Researcher: The target is the bacterial excinuclease ABC subunit C, or possibly one domain of it: MYYVYLIRSDAHAAQRYVGFTTDLKKRLAAHNAGKSLHTAKYRPWSLVSYHAFADKRRAQEFEHYLKSGSGKAFANKRFW

The starting binder is a nanobody, numbered sequentially along its chain: EVQLVESGGGLVQAGGSLRLSCVASGITLGDFSNAWYRQPPGNERDWVATIADDITYYADSVKGRFTVSRDNAKNTLYLQMNSLEPEDTATYYCWDSLAGIWGQGTLVTVSS

Co-folded model of the target and the binder:
């Protein structure tokens, strides 16, 4: 399975991160252990939502959509 | 209704050991990651350890001395602290990444 996940900083609620992984438990633990430059500063991170796909291409397309202008507007209304 | 409750803190001499527990209610530990943080007197909370399934990470200052573990059947997170030093004095908090919540903390004081 391929995962697109949305995480939010506990201490800095405006800090949001959208990521892609094949192992969500390992990836979230790595974020919270400071193993990613993009997310280490705003630890800890809590999981807001995640979306599992059987098809890698569909997961990547969804990740790219959520990072686009229209996708951000959608996510602000439906996820965040 | 959703709570994390830490226990096992206390006064201990340098070189000693303590085992902290964090019991969860209203949520199930083990689906994602859990962590221990500590707040020394007059300082910010510092990350101590993270666990997800069998994956563990430790801050450099505690590596080799502290061990994080989780008992999913008891819905409890543990921190085994060995070779304690005065700089380990802090209030220790557990944290859950799914619920995004903290416990109330348990005080550890390491003397002389």
């Amino acid at each position: 399975m391929y995962y697109v996940y949305l995480i939010r900083s506990d201490a800095h609620a405006a800090q949001r991160y959208v990521g892609f992984t094949t192992d969500l438990k390992k990836r979230l633990a790595a974020h919270n252990a400071g193993k990613s430059l993009h997310t280490a500063k705003y630890r800890p991170w809590s999981l807001v939502s995640y979306h599992a796909f059987a098809d890698k291409r569909r997961a990547q397309e969804f990740e790219h959509y959520l990072k686009s202008g229209s996708g951000k507007a959608f996510a602000n209304k439906r996820f965040w | 209704e959703v709570q994390l409750v830490e226990s096992g803190g206390g006064l201990v001499q340098a070189g000693g050991s303590l085992r902290l527990s964090c019991v969860a209610s209203g949520i199930t530990l083990g689906d994602f990651s859990n962590a221990w943080y500590r707040q020394p007197p007059g300082n910010e909370r510092d990350w101590v350890a993270t666990i997800a399934d069998d994956i563990t990470y430790y801050a450099d200052s505690v590596k080799g001395r502290f061990t994080v573990s989780r008992d999913n059947a008891k819905n409890t997170l543990y921190l085994q602290m060995n070779s304690l030093e005065p700089e380990d004095t802090a209030t220790y908090y557990c944290w859950d990444s799914l619920a995004g919540i903290w416990g109330q903390g348990t005080l550890v004081t390491v003397s002389s």

How does it sit?

Modeller: All structures and outcomes here are computed, not measured. The binder's Phe32, in CDR1, nestles among the target's Leu24, Lys25, Leu28, Leu47 and Tyr50. CDR2 lies along a target helix, with Asp53 forming a salt bridge to its Lys25. In CDR3, Trp95 covers target Asn32 and Pro44 through Ser46, while Ser97 pairs with the backbone of target Leu47. This design is our first reference, the best so far, on which mutations are made.

Researcher: Does D31Y/A52D/G100T gain or lose affinity?

Modeller: It is predicted to lose a great deal, and the reference stays. Binder Asp31 makes a backbone hydrogen bond with target Lys25, Ala52 grazes target Lys25 and Ala29, and Gly100 skims target Asp10 and Ser46. The variant has no reliable pose, so its contacts cannot show which mutation is responsible.

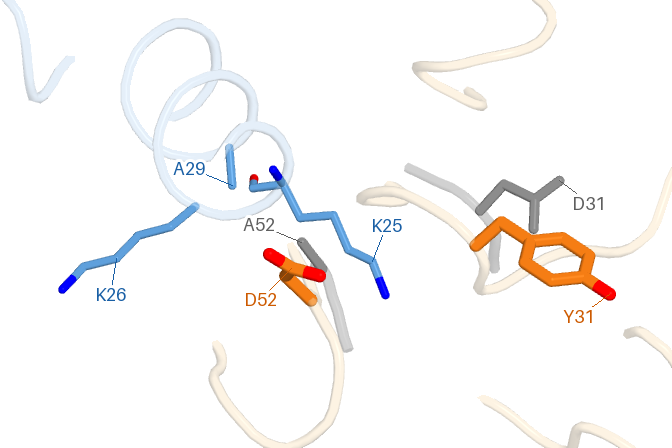
A52D and D31Y near target Lys25, Lys26 and Ala29, with old side chains gray, new ones orange and target residues blue. Each close-up shows one of several predicted models, with close polar atoms joined by dashes; the text counts only contacts that most of the models share.

Researcher: Is complex formation favoured by S33R/S97G/G100L?

Modeller: It is predicted to be strongly disfavoured, with no dependable placement. The binder's small Ser33 rests against target Ala29, where arginine may not fit. Glycine at 97 could loosen the backbone that pairs with target Leu47, while leucine at 100 removes a glycine's freedom to turn.

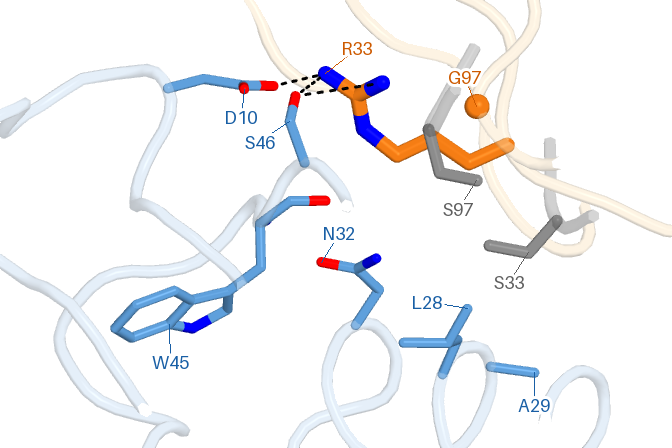
S33R and S97G with target Asp10, Leu28, Ala29, Asn32, Trp45 and Ser46.

Researcher: Does S33Q/I55E/S97K outperform the reference?

Modeller: No, it is expected to underperform badly, and its position is uncertain. Long side chains replace the binder's serines beside target Ala29 and Leu47, possibly crowding both sites. Glutamate at 55 might suit the charge of target Lys26, but gives up isoleucine's nonpolar contact with it.

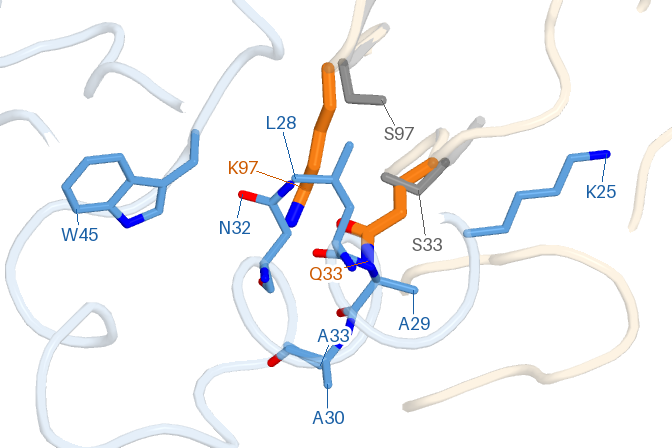
S97K and S33Q, overlaid on the reference pose, near target Leu28, Ala29, Asn32 and Trp45.

Researcher: What is the effect of D31E/F32M/G100K?

Modeller: Very unfavourable in the prediction, with no credible pose. Glutamate keeps the binder's charge at 31, but flexible methionine may fill the target's Leu24, Leu28 and Leu47 patch less well than a flat ring. Lysine at 100 could also disturb CDR3.

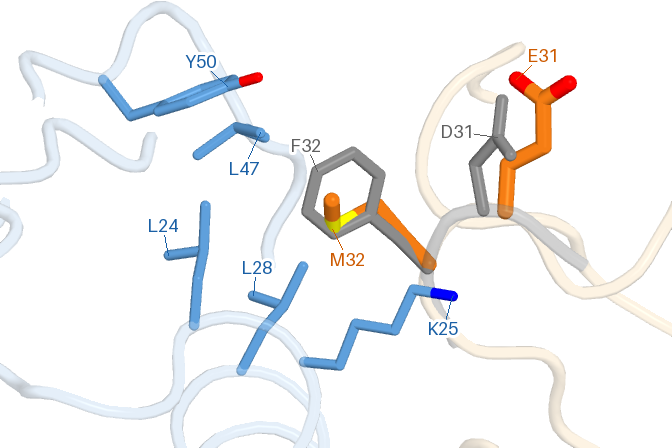
F32M and D31E with target Leu24, Lys25, Leu28, Leu47 and Tyr50.

Researcher: Does T50V/A52D/S97A damage binding?

Modeller: No, predicted binding improves, and this becomes the reference. Binder Val50 extends threonine's contact with target Ala29 to Asn32 and Ala33. Asp52 adds a salt bridge to target Lys25, and Ala97 keeps the backbone bond to target Leu47. Binder Gly30 and Ser33 gain hydrogen bonds to target Lys25 and Ala29 respectively, although Trp102 loses its bond to target Asp10 and Arg70 nears the like-charged Lys25. Nonpolar coverage and charge pairing plausibly help, but no mutation can be credited alone.

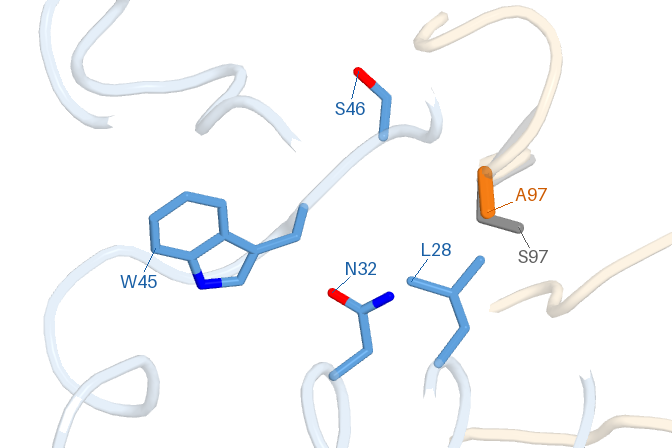
S97A with target Leu28, Asn32, Trp45 and Ser46.

Researcher: Is G30N/S33T/Y57D a gain or a loss?

Modeller: Seemingly a large predicted loss, without a settled pose. Aspartate cannot supply the broad surface that binder Tyr57 lays over target Ala29, Ala30, Ala33 and Lys35. Enlarging binder Gly30 and Ser33 may also upset their hydrogen bonds to that helix.

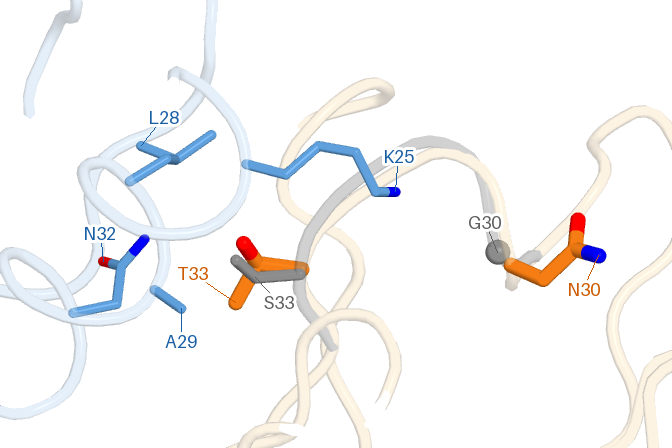
S33T and G30N, overlaid on the reference pose, with target Lys25, Leu28, Ala29 and Asn32.

Researcher: How does affinity change with F32Q/V50L/W95H?

Modeller: Computed affinity falls sharply, and no trustworthy complex emerges. Glutamine puts a polar group against the target's leucines, and histidine offers much less surface than binder Trp95 spreads over target Pro44 through Ser46. Leucine at 50 may be too long beside target Ala29 and Ala33.

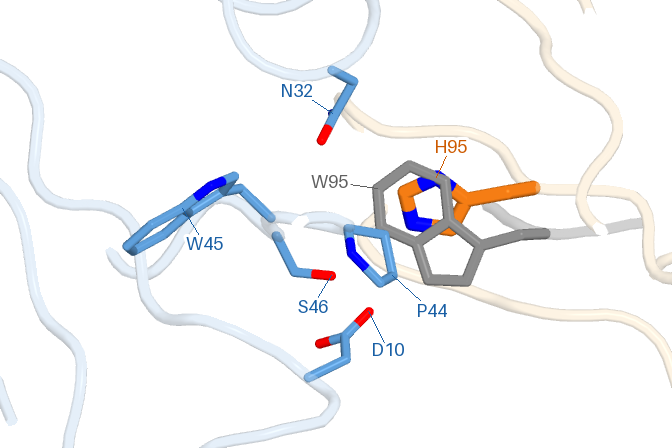
W95H with target Asp10, Asn32, Pro44, Trp45 and Ser46.

Researcher: Does D53N/Y57H/G100S favour the complex?

Modeller: The prediction heavily disfavours it and leaves the binder's placement unresolved. Asparagine lacks the charge behind binder Asp53's salt bridge to target Lys25. Histidine at 57 is a smaller, more polar cover for the target's alanines, and even serine could constrain the loop at 100.

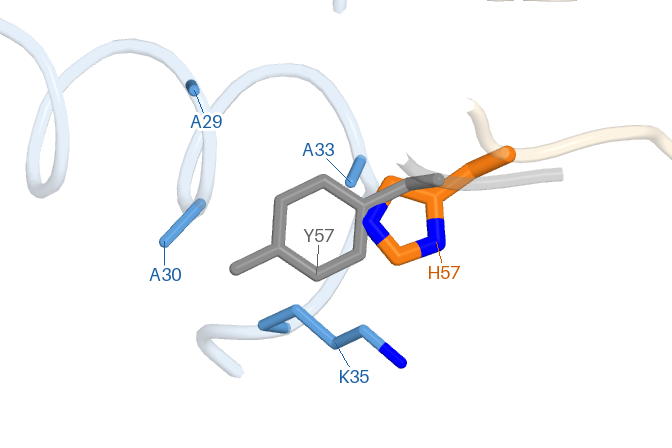
Y57H with target Ala29, Ala30, Ala33 and Lys35.

Researcher: Does D31N/Y57L/G100T beat the reference?

Modeller: No, it is predicted to fall far short, with no reliable pose. Asparagine could in principle keep binder position 31's backbone bond to target Lys25. Leucine at 57 is nonpolar but lacks tyrosine's flat face for the helix. With Gly100 also replaced, the cause stays open.

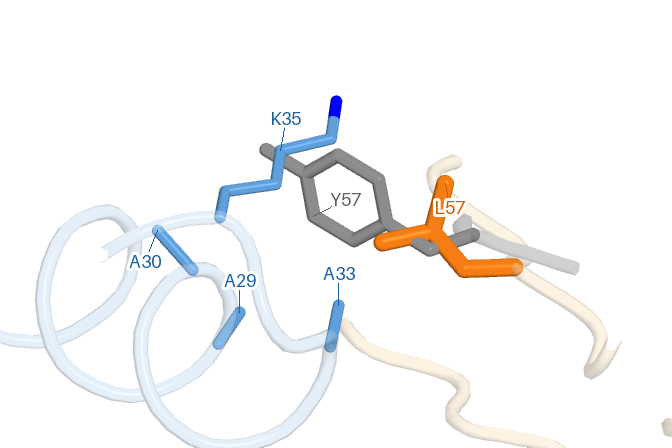
Y57L with target Ala29, Ala30, Ala33 and Lys35.

Researcher: How would you characterise V50T/D52T/A97V?

Modeller: As unfavourable: modelled binding suffers, so the reference stands. Binder Thr50 retains target Ala29 but loses Asn32 and Ala33. Thr52 trades the salt bridge with target Lys25 for contact with Ala29, and binder Gly30's bond to that lysine disappears. Val97 keeps its backbone pairing and reaches target Ser46, while binder Leu98 settles against target Leu47, but these additions apparently do not compensate.

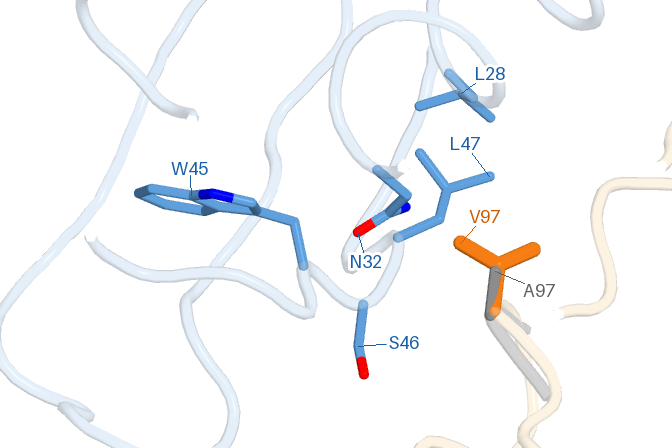
A97V with target Leu28, Asn32, Trp45, Ser46 and Leu47.

Researcher: Does T28I/V50T/D52N harm binding?

Modeller: Yes, predicted binding suffers greatly. Binder position 28 has no steady target contact either way. Thr50 and Asn52 make hydrogen bonds to the backbone of target Asn32 and Lys25 respectively, but Thr50 covers less of the helix. Target Lys25 loses its salt bridges from binder positions 52 and 53, along with Gly30's bond. Neutral hydrogen bonds seem a poor substitute for charge pairing here.

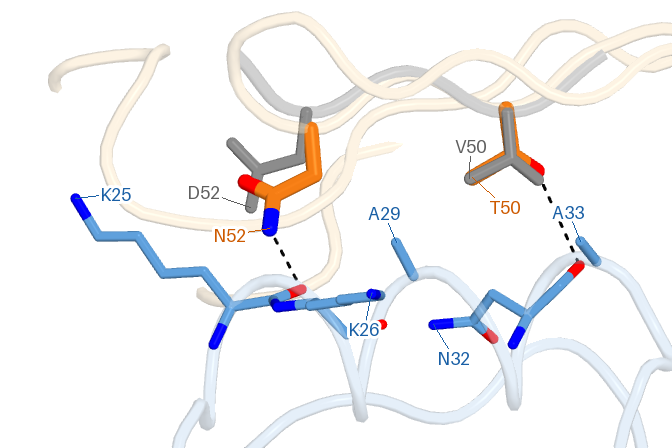
V50T and D52N with target Lys25, Lys26, Ala29, Asn32 and Ala33.

Researcher: Would you call F32M/D52I/Y57H a gain or a loss?

Modeller: A heavy loss by prediction, with no convincing placement. Binder Ile52 cannot form a salt bridge with target Lys25. Methionine at 32 and histidine at 57 may also weaken coverage of the target's leucine patch and helix, and both appear in earlier unfavourable variants.

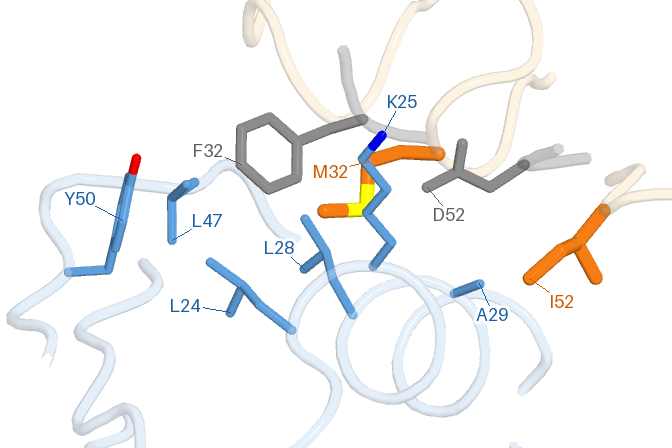
F32M and D52I with target Leu24, Lys25, Leu28, Ala29, Leu47 and Tyr50.

Researcher: Is affinity gained or lost with D31K/F32Y/S33V?

Modeller: Much is expected to be lost, and the pose is indeterminate. Binder Lys31 brings positive charge near target Lys25, Tyr32 adds a hydroxyl at a largely nonpolar patch, and Val33 lacks serine's hydroxyl for bonding to the backbone of target Ala29. Any of these could contribute.

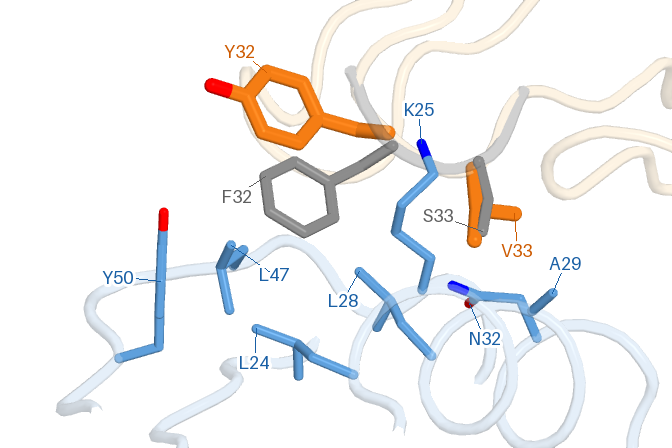
F32Y and S33V, overlaid on the reference pose, near target Leu24, Leu28, Ala29, Leu47 and Tyr50.

Researcher: Is complex formation favoured or disfavoured by D31W/I55V/A99R?

Modeller: Favoured in the prediction, making this the new reference. Binder Trp31 keeps the backbone bond to target Lys25, so aspartate is not required there. The shorter Val55 still touches target Lys26, and position 99 has no steady contact before or after. Binder Ser33 loses its hydrogen bond to target Ala29. These contacts do not explain the improvement.

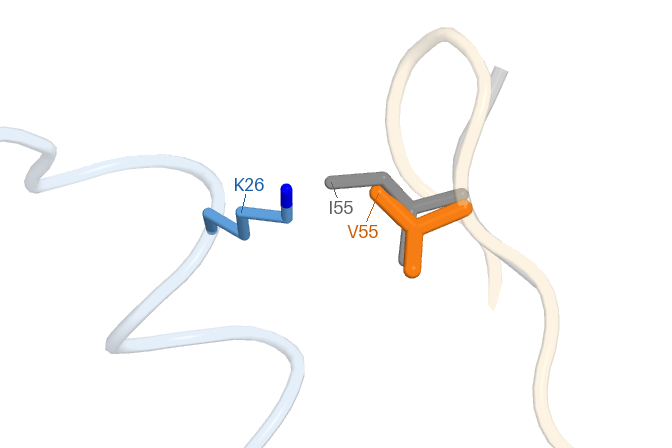
I55V with target Lys26.

Researcher: Does F32I/V50I/D52Q do better than the reference?

Modeller: No, its predicted binding is far poorer. Binder Ile32 holds target Leu28 and Leu47 but loses Leu24, Lys25 and Tyr50, and Ile50 loses target Ala29. Gln52 touches target Lys25 and Ala29 without a salt bridge. Binder Asp53 and Gly30 lose their links to that lysine, and Trp47 leaves target Arg43. Binder Trp31 reaches target Tyr50 and Trp102 bonds to target Asp10, apparently too little to offset the losses.

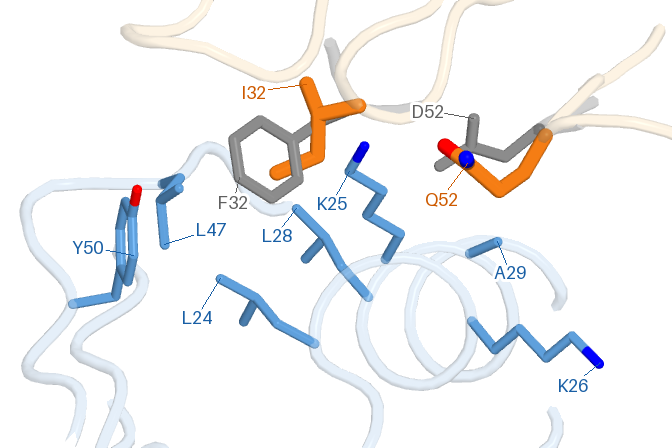
F32I and D52Q near target Leu24, Lys25, Leu28, Ala29, Leu47 and Tyr50.

Researcher: What does T28I/N34Q/L98F do to binding?

Modeller: The predicted effect is favourable, and the variant takes over as reference. Binder positions 28 and 34 have no steady target contact before or after, and Phe98, like leucine, only brushes target Leu47. Binder Ala97 gains contact with target Leu28. The loops may sit differently, but the contacts single out no mutation.

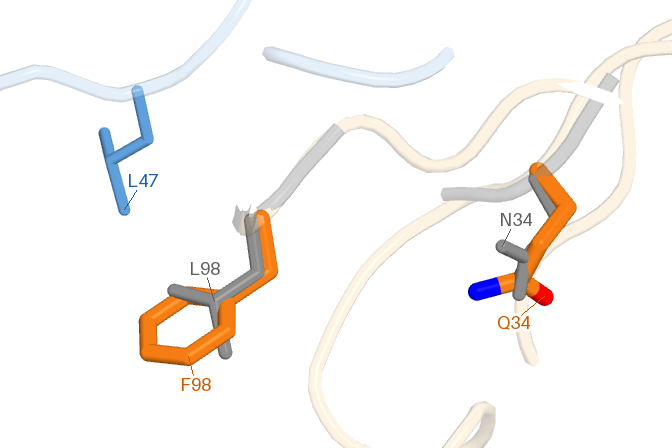
L98F and N34Q with target Leu47.

Researcher: Is G30D/F98K/G100Q damaging?

Modeller: Yes, modelled binding suffers severely, with no dependable pose, and the reference is kept. The binder loses the glycine whose backbone bonds to target Lys25 and the one beside target Asp10 and Ser46, which may distort both loops. Lys98 also places a charge near nonpolar target Leu47.

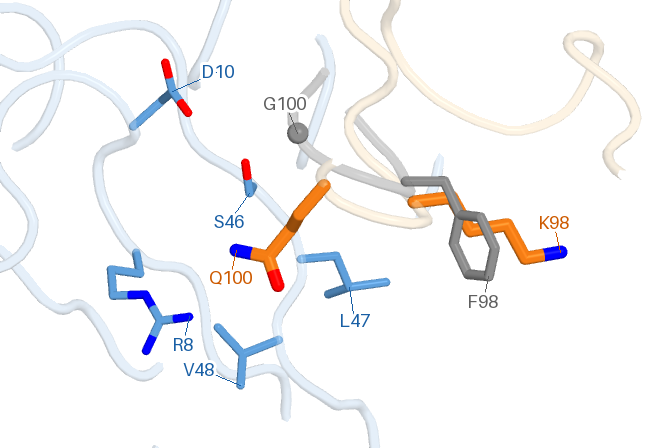
G100Q and F98K with target Arg8, Asp10, Ser46, Leu47 and Val48.

Researcher: Which design is best overall?

Modeller: The one combining T50V/A52D/S97A, D31W/I55V/A99R and T28I/N34Q/L98F. It is predicted to bind far better than the start, with a confidently modelled interface: EVQLVESGGGLVQAGGSLRLSCVASGIILGWFSQAWYRQPPGNERDWVAVIDDDVTYYADSVKGRFTVSRDNAKNTLYLQMNSLEPEDTATYYCWDAFRGIWGQGTLVTVSS

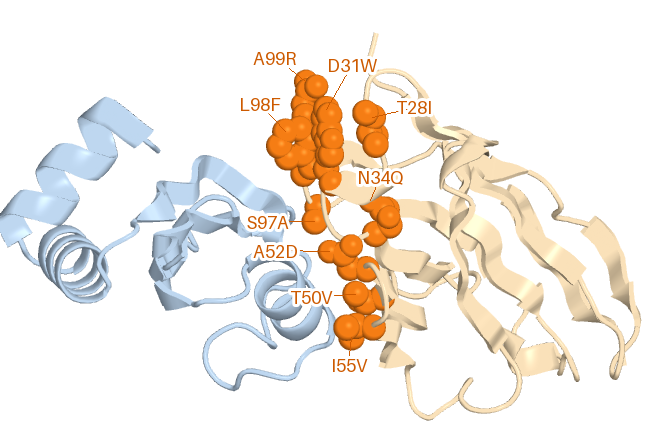
The final complex, with the target pale blue, the binder pale orange and side chains differing from the start as orange spheres.

Researcher: What does this target want from a binder?

Modeller: The predictions favour surrounding target Lys25 with acidic side chains at binder positions 52 and 53, plus backbone bonds from 30 and 31. They favour phenylalanine at 32 for the leucine patch, and Tyr57 and Trp95 as broad aromatic surfaces over the helix and the Pro44 to Ser46 stretch. Compact side chains suit the close approaches: Ser33 and Val50 against the helix, Val55 beside target Lys26, and Ala97 where the backbone pairs with target Leu47. Framework Tyr37, Trp47 and Trp102 complete the interface.

They argue against neutralising those aspartates, replacing the aromatics at 32, 57 and 95, enlarging Ser33, or giving up Gly30 and Gly100. Every mutation comes with others, so these are patterns across variants rather than isolated effects.